User: The target is a Bacillus phage tail spike protein, possibly just one domain of it: MSKANHLLHIVDYKTDQIIGVIQEKNYWNDIRQWEIKNNIDQLEFNTMDGTKESAKLMQQNLIVKQTRDGTFVSYVITESEQDATDRSKKIHALGEHTKLKKAAVIKPQTLQA

The starting binder is a nanobody: QVQLVESGGGLVQPRGSLRLSCAASGFTGRPLAMSWYRQAPGKEREMVSTIFSGGGGTNYSDSVKGRFTISRDNAKNTVYLHMNSLKPEDTAVYYCNAWTIRGSPWGQGTQVTVSS

Structure prediction before any mutation:
Amino acid sequence: MSKANHLLHIVDYKTDQIIGVIQEKNYWNDIRQWEIKNNIDQLEFNTMDGTKESAKLMQQNLIVKQTRDGTFVSYVITESEQDATDRSKKIHALGEHTKLKKAAVIKPQTLQA
Amino acid sequence: QVQLVESGGGLVQPRGSLRLSCAASGFTGRPLAMSWYRQAPGKEREMVSTIFSGGGGTNYSDSVKGRFTISRDNAKNTVYLHMNSLKPEDTAVYYCNAWTIRGSPWGQGTQVTVSS
Repeated sequence: MSKANHLLHIVDYKTDQIIGVIQEKNYWNDIRQWEIKNNIDQLEFNTMDGTKESAKLMQQNLIVKQTRDGTFVSYVITESEQDATDRSKKIHALGEHTKLKKAAVIKPQTLQA
Repeated sequence: QVQLVESGGGLVQPRGSLRLSCAASGFTGRPLAMSWYRQAPGKEREMVSTIFSGGGGTNYSDSVKGRFTISRDNAKNTVYLHMNSLKPEDTAVYYCNAWTIRGSPWGQGTQVTVSS
């Protein structure tokens, strides 16, 4: 897959539009914790603090990424932590897949009759 | 009501070119992403290419990288797939998909057949 497949898209919760993009080289320590049994889907990652893009990583905004099979997952940013020693920002976000699945989203792979 | 209408498919010789179009209508805002998928007989549907809104870039599967180009005309709400250097392995029904926070509708597909 190309490098574009590893982009993190920042979505403004008020407009539902992409307002920023974090390229793979600009984030690290990305961890997805996904446990179906416990209804857990969480995303964490680090990025540089003080950038135009990192300033958009605000509570309630979304992180959207495309998985290898082409489907999309979205996470609501819940908190951020700044680390002054390396000028980084750590983002915590919770998956929105259950809410989207039930209320608004038709499954991407099975839309046909 | 939201609609995606694909067009531009057809029969083409190997190493030929085609341009597929996906016209979108009925969306309240722009979809976050527009994608092309394809499905050949007896195979699983696979992602071909994606274009993200707002300058979010493009994505290609390895099998089409360098041969296909996805583009968007925002004025027409239309996404294109420019297919060059076509191979028999590219034969499939090509589907357009739009992704939004509120839903991910699909078009009905357009057939592309590459045969000598």

Where does it sit?

Expert: It covers target strands bearing His9, Val11, Val64, Gln66 and Phe72, plus nearby loop residues including Asn5, Asp16, Gln17 and Ile18. All structures and binding effects here are computed, not measured. Numbering runs sequentially along each chain, without an antibody scheme.

User: What does T58M do in the binder's CDR2?

Expert: The predicted effect is neutral. Thr58 only grazes target Ala4, and methionine finds no lasting contact, so this side chain seems to matter little. The starting design remains the running best.

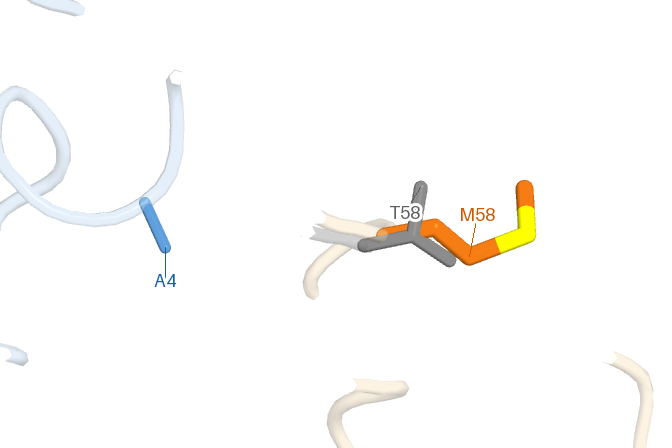
T58M near target Ala4, with the old side chain gray, the new one orange and target residues blue. Here and below, any dashes link polar atoms that lie close in one sampled model; only those that persist from model to model count as bonds in the text.

User: And G29R, in CDR1?

Expert: This change is predicted to be beneficial. Gly29 hardly reaches target Gln17. In a shifted pose, arginine packs against target Thr15, hydrogen-bonds to its backbone and forms a salt bridge with Asp16. A long, positive side chain appears to suit this acidic spot. The variant becomes the running best.

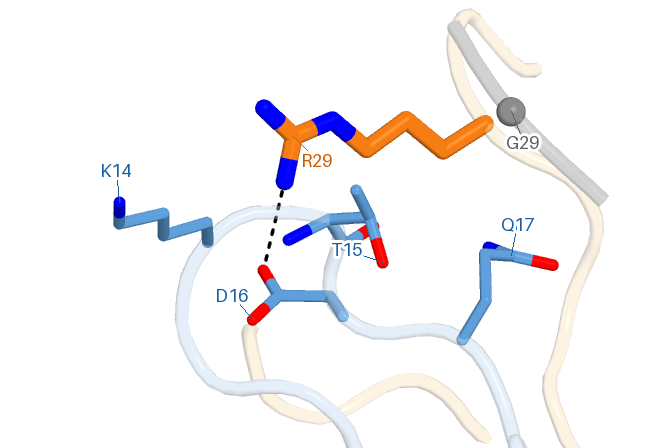
G29R with target Lys14, Thr15, Asp16 and Gln17.

User: What about N59L, in CDR2?

Expert: It is strongly disfavored by the calculation. Asn59 lies against target Ala4 and Asn5, hydrogen-bonding to the Asn5 backbone and to Gln66. Leucine is similar in size, but its side chain cannot make such bonds, which may be why the model finds no reliable placement for the binder. Asn59 stays.

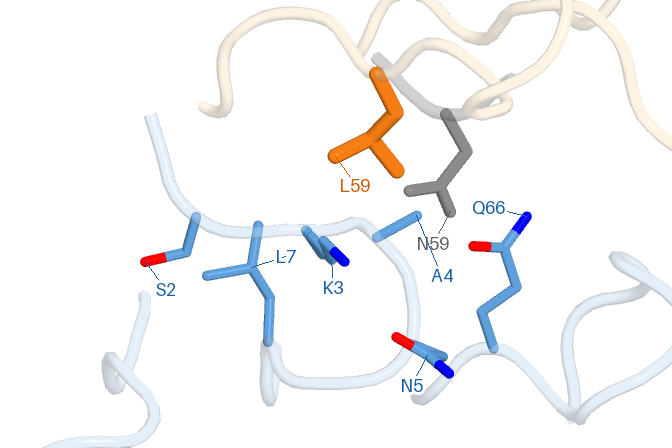
N59L with target Ala4, Asn5 and Gln66.

User: How does W99Y fare in CDR3?

Expert: It is expected to help, and joins the running best. Both rings rest on target Val64 and Phe72, while binder Asn59 gains a hydrogen bond to the backbone of target Ala4. With the local contacts unchanged, the reason for the gain is unclear.

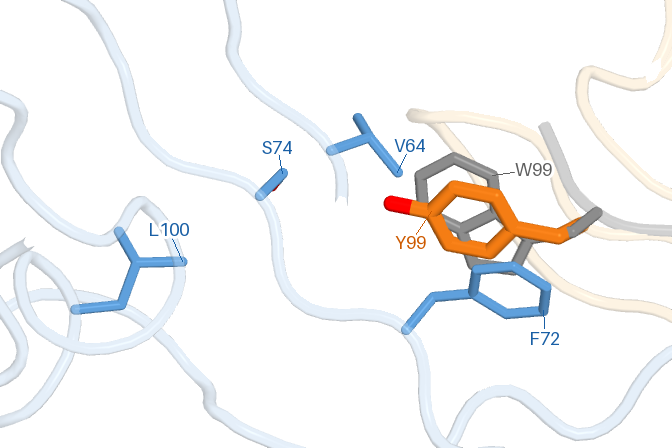
W99Y with target Val64, Phe72 and Ser74.

User: What happens with S35V, in CDR1?

Expert: The change is predicted to be neutral. Ser35 only brushes target Gln66 and Phe72. Valine settles against Phe72, but binder Asn59 loses its bond to target Ala4, so gain and loss may cancel. Serine is kept.

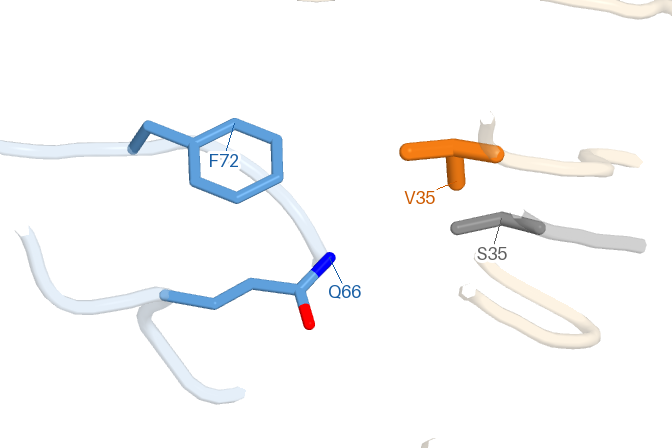
S35V with target Gln66 and Phe72.

User: And G55Y, in CDR2?

Expert: The calculation favors it. Gly55 has no persistent contact, whereas tyrosine packs against target His9 and Val21 and hydrogen-bonds to His9. Binder Gly56 loses its backbone bond to that histidine, but a ring offering both surface and a polar group seems to outweigh this. Tyr55 joins Arg29 and Tyr99 in the running best.

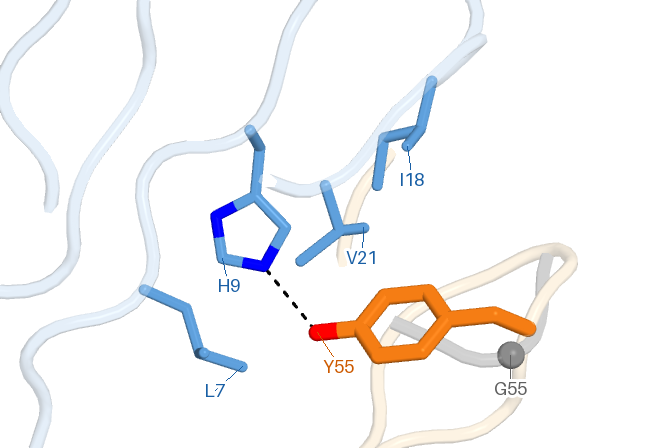
G55Y with target His9 and Val21.

User: What does L32F do in CDR1?

Expert: It is expected to hurt. Leu32 nestles against target Val11, Gln17 and Ile18. Phenylalanine keeps Ile18 but otherwise meets Val64 and Phe72, and the pose moves. Binder Tyr99 gains a bond to the target Gly70 backbone but leaves Val64. Binder Arg30 loses a hydrogen bond to target Gln17, and binder Phe52 leaves target Gln66. The ring is probably too bulky, and Leu32 stays.

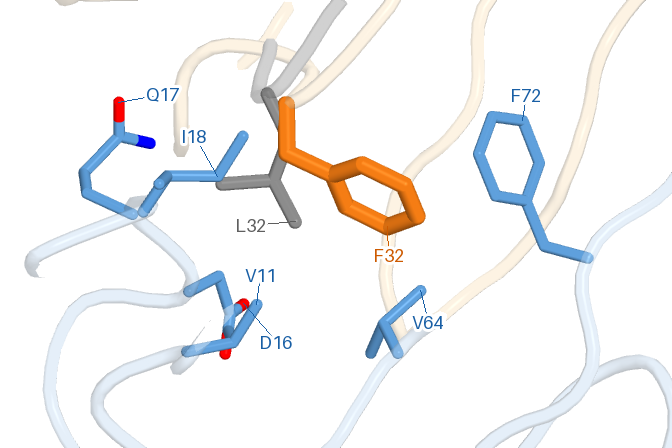
L32F with target Val11, Gln17, Ile18, Val64 and Phe72.

User: How about S53R, in CDR2?

Expert: The predicted effect is strongly negative. Ser53 lightly touches target Gln17 and Ile18. Arginine packs against Gln17 and hydrogen-bonds to it, but binder Arg30 loses its backbone and side-chain bonds to that same residue. The newcomer seems to compete for a partner already in use, and is not kept.

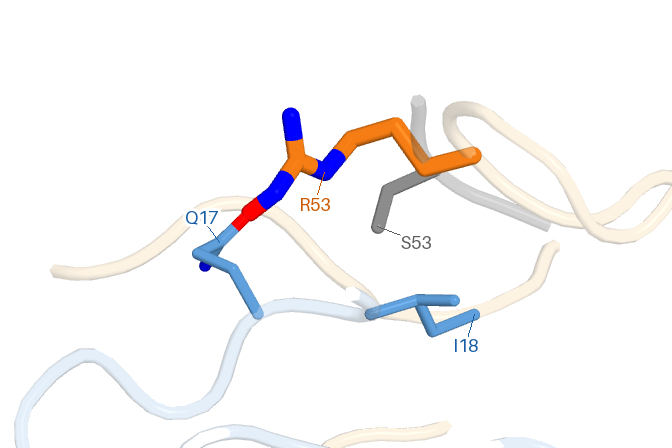
S53R with target Gln17 and Ile18.

User: And F52E, in the same loop?

Expert: This variant is far less likely to bind, by the model. Phe52 lies among target His9, Ile18, Gln66 and Phe72. Glutamate keeps His9 and Phe72, even hydrogen-bonding to His9, but gives up Ile18 and Gln66. Binder Thr50 trades packing on target Gln66 for Phe72, binder Leu32 leaves target Val11, and binder Arg30 loses a bond to target Gln17. A charge is probably a poor replacement for a ring on this partly hydrophobic surface. Phe52 stays.

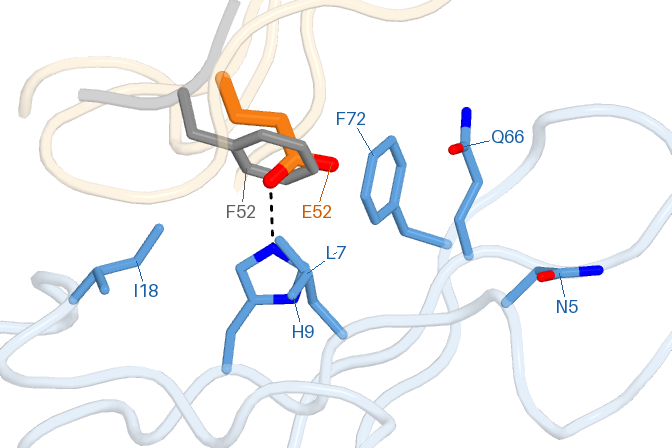
F52E with target His9, Ile18, Gln66 and Phe72.

User: What about L32E, in CDR1?

Expert: It is predicted to be strongly deleterious. Of leucine's target partners, Val11, Gln17 and Ile18, glutamate retains only Ile18. Binder Arg29 loses its bond to the target backbone, by now at Lys14, and binder Arg30 loses its bonds to target Gln17. Taken with L32F, this suggests the position needs both hydrophobicity and moderate size. Leucine is retained.

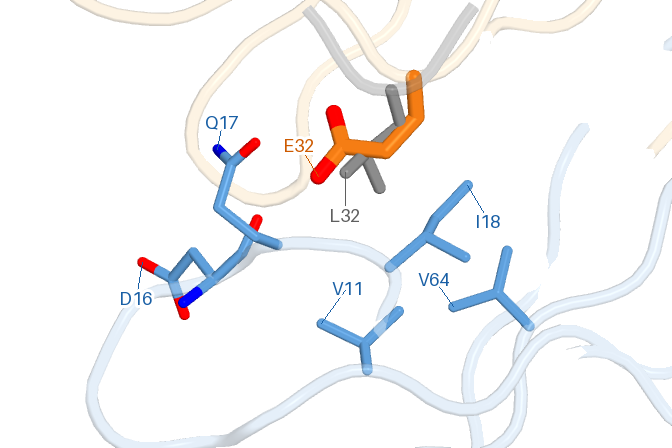
L32E with target Val11, Gln17 and Ile18.

User: What does N59L do now that Tyr55 and Tyr99 are present?

Expert: The calculation again strongly disfavors it. Asn59 hydrogen-bonds to target Gln66, while leucine packs against target Asn5 in a displaced pose. Binder Thr50 also loses its hold on Gln66 and meets target Phe72, and binder Arg30 loses a bond to target Gln17. Both backgrounds point to the polar link with Gln66 as important, and Asn59 stays.

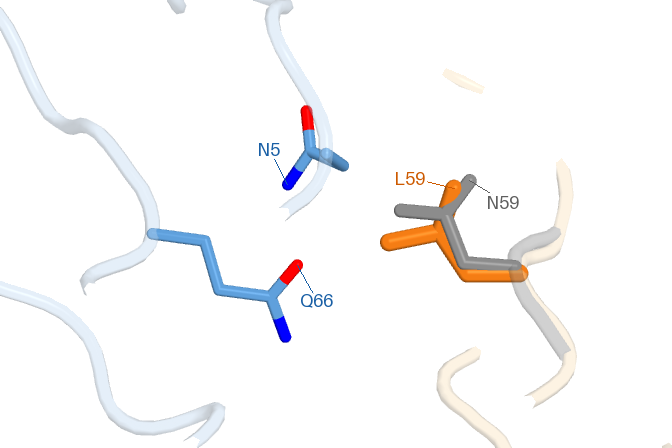
N59L with target Asn5 and Gln66, the old binder laid onto the new pose.

User: And T50I, in CDR2?

Expert: It is expected to hurt badly. Thr50 packs against target Gln66 and hydrogen-bonds to it. Isoleucine is also branched, but is larger and has no hydroxyl, and the model cannot place this variant with confidence. The missing bond is a plausible cause, though crowding could contribute. Threonine is kept.

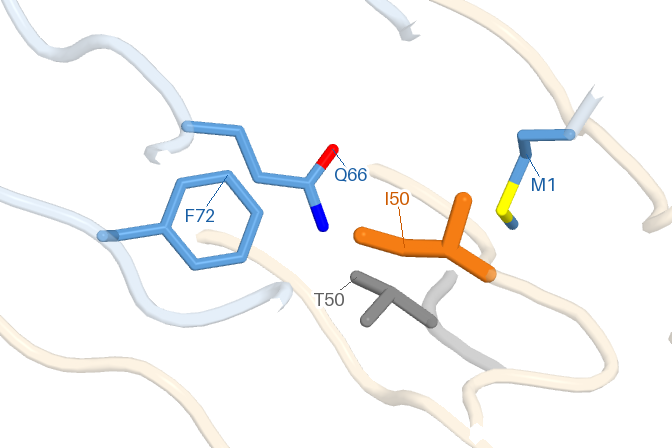
T50I with target Gln66 and Phe72.

User: How does R29W fare in CDR1?

Expert: Its predicted effect is negative. Tryptophan lies against target Thr15 and Asp16, but lacks arginine's salt bridge to Asp16 and bond to the Lys14 backbone. Binder Arg30 also loses a bond to target Gln17, and binder Ile101 leaves target Leu62. Packing alone apparently cannot replace the polar contacts, so Arg29 stays.

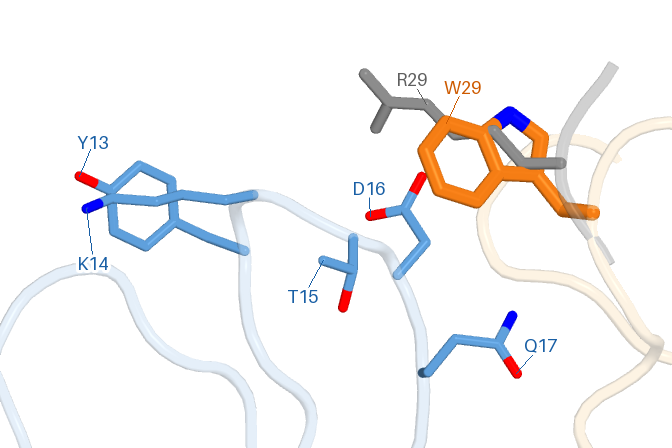
R29W with target Lys14, Thr15, Asp16 and Gln17.

User: What about Y99W, restoring the original CDR3 residue?

Expert: The predicted effect is neutral. Either ring covers target Val64 and Phe72. Binder Asn59 gains a bond to the target Asn5 backbone, while binder Ile101 leaves target Leu62. Tyrosine's earlier advantage does not show with Tyr55 present, so it may depend on context. The running best keeps Tyr99.

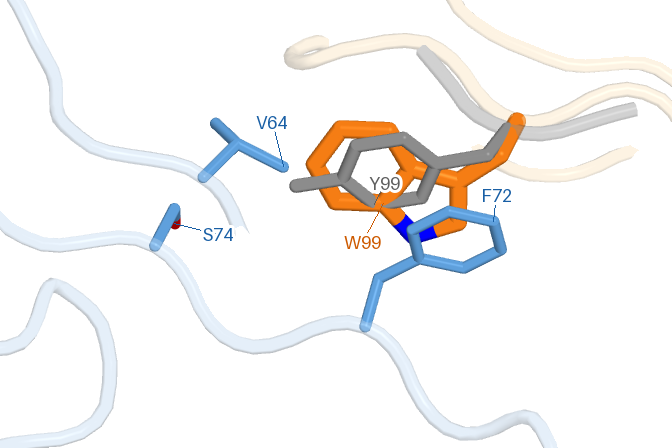
Y99W with target Val64, Phe72 and Ser74.

User: And Y55Q, in CDR2?

Expert: The model makes this variant less likely to bind. Glutamine loses tyrosine's packing and hydrogen bond with target His9 and only skims Val21. Binder Ile101 also loses target Leu62. Since glycine is disfavored here too, the ring probably provides reach and surface that both lack. Tyr55 stays.

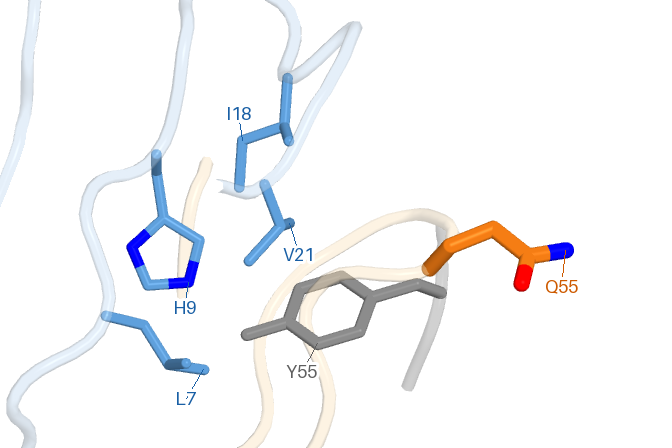
Y55Q with target His9 and Val21.

User: What does R29H do in CDR1?

Expert: It is predicted to be deleterious. The pose shifts, and histidine only grazes target Thr15, Asp16 and Gln17, without the salt bridge or the bond to the Lys14 backbone. Being shorter and mostly uncharged at neutral pH, it seems unable to stand in for arginine, which is kept.

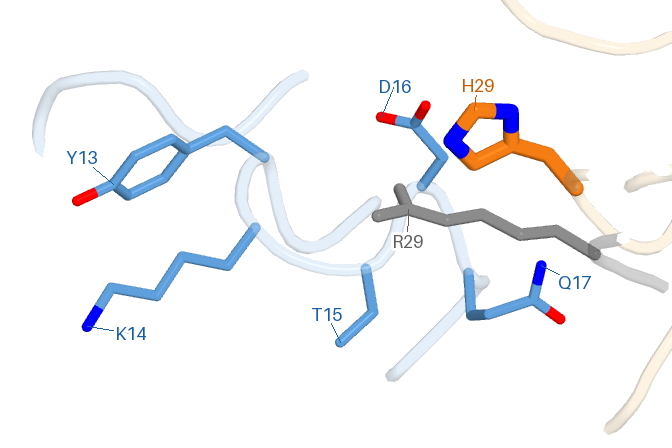
R29H with target Lys14, Thr15, Asp16 and Gln17.

User: Which design comes out best overall?

Expert: The one carrying G29R, G55Y and W99Y, which is predicted to be far more likely to bind than the start and has a confidently modelled interface: QVQLVESGGGLVQPRGSLRLSCAASGFTRRPLAMSWYRQAPGKEREMVSTIFSGYGGTNYSDSVKGRFTISRDNAKNTVYLHMNSLKPEDTAVYYCNAYTIRGSPWGQGTQVTVSS

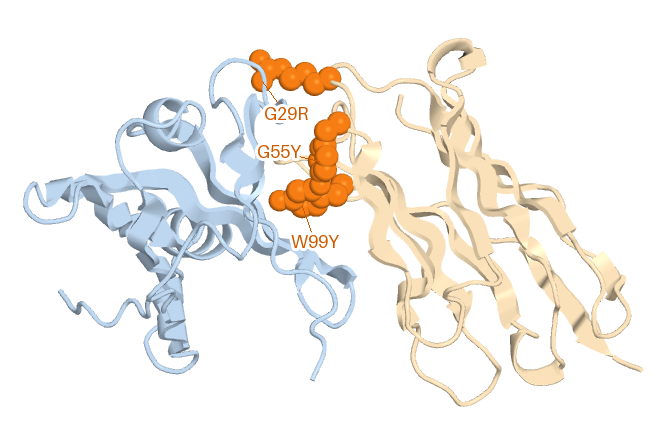
The final complex, with the target pale blue, the binder pale orange and side chains that differ from the start as orange spheres.

User: So what does this target want from a binder?

Expert: The predictions favor hydrophobic packing held in place by specific polar contacts. For packing, they favor leucine at binder position 32, against target Val11 and Ile18, and phenylalanine at 52, among target His9, Ile18 and Phe72. Tyrosine at 55 reaches target His9 and Val21, while either tyrosine or tryptophan at 99 covers target Val64 and Phe72.

For polar contacts, they favor binder Thr50 and Asn59 bonding to target Gln66, and arginine at 29 pairing with target Asp16. Binder Arg30 holds target Gln17, and binder Arg102 also pairs with Asp16, though neither is varied here.

The calculations disfavor hydrophobic replacements at binder positions 50 and 59, negative charge at 32 or 52, a bulky ring at 32, and tryptophan or histidine at 29. They also disfavor arginine at 53, where a new bond comes at the cost of existing ones. The changes tried at 35 and 58 make little predicted difference.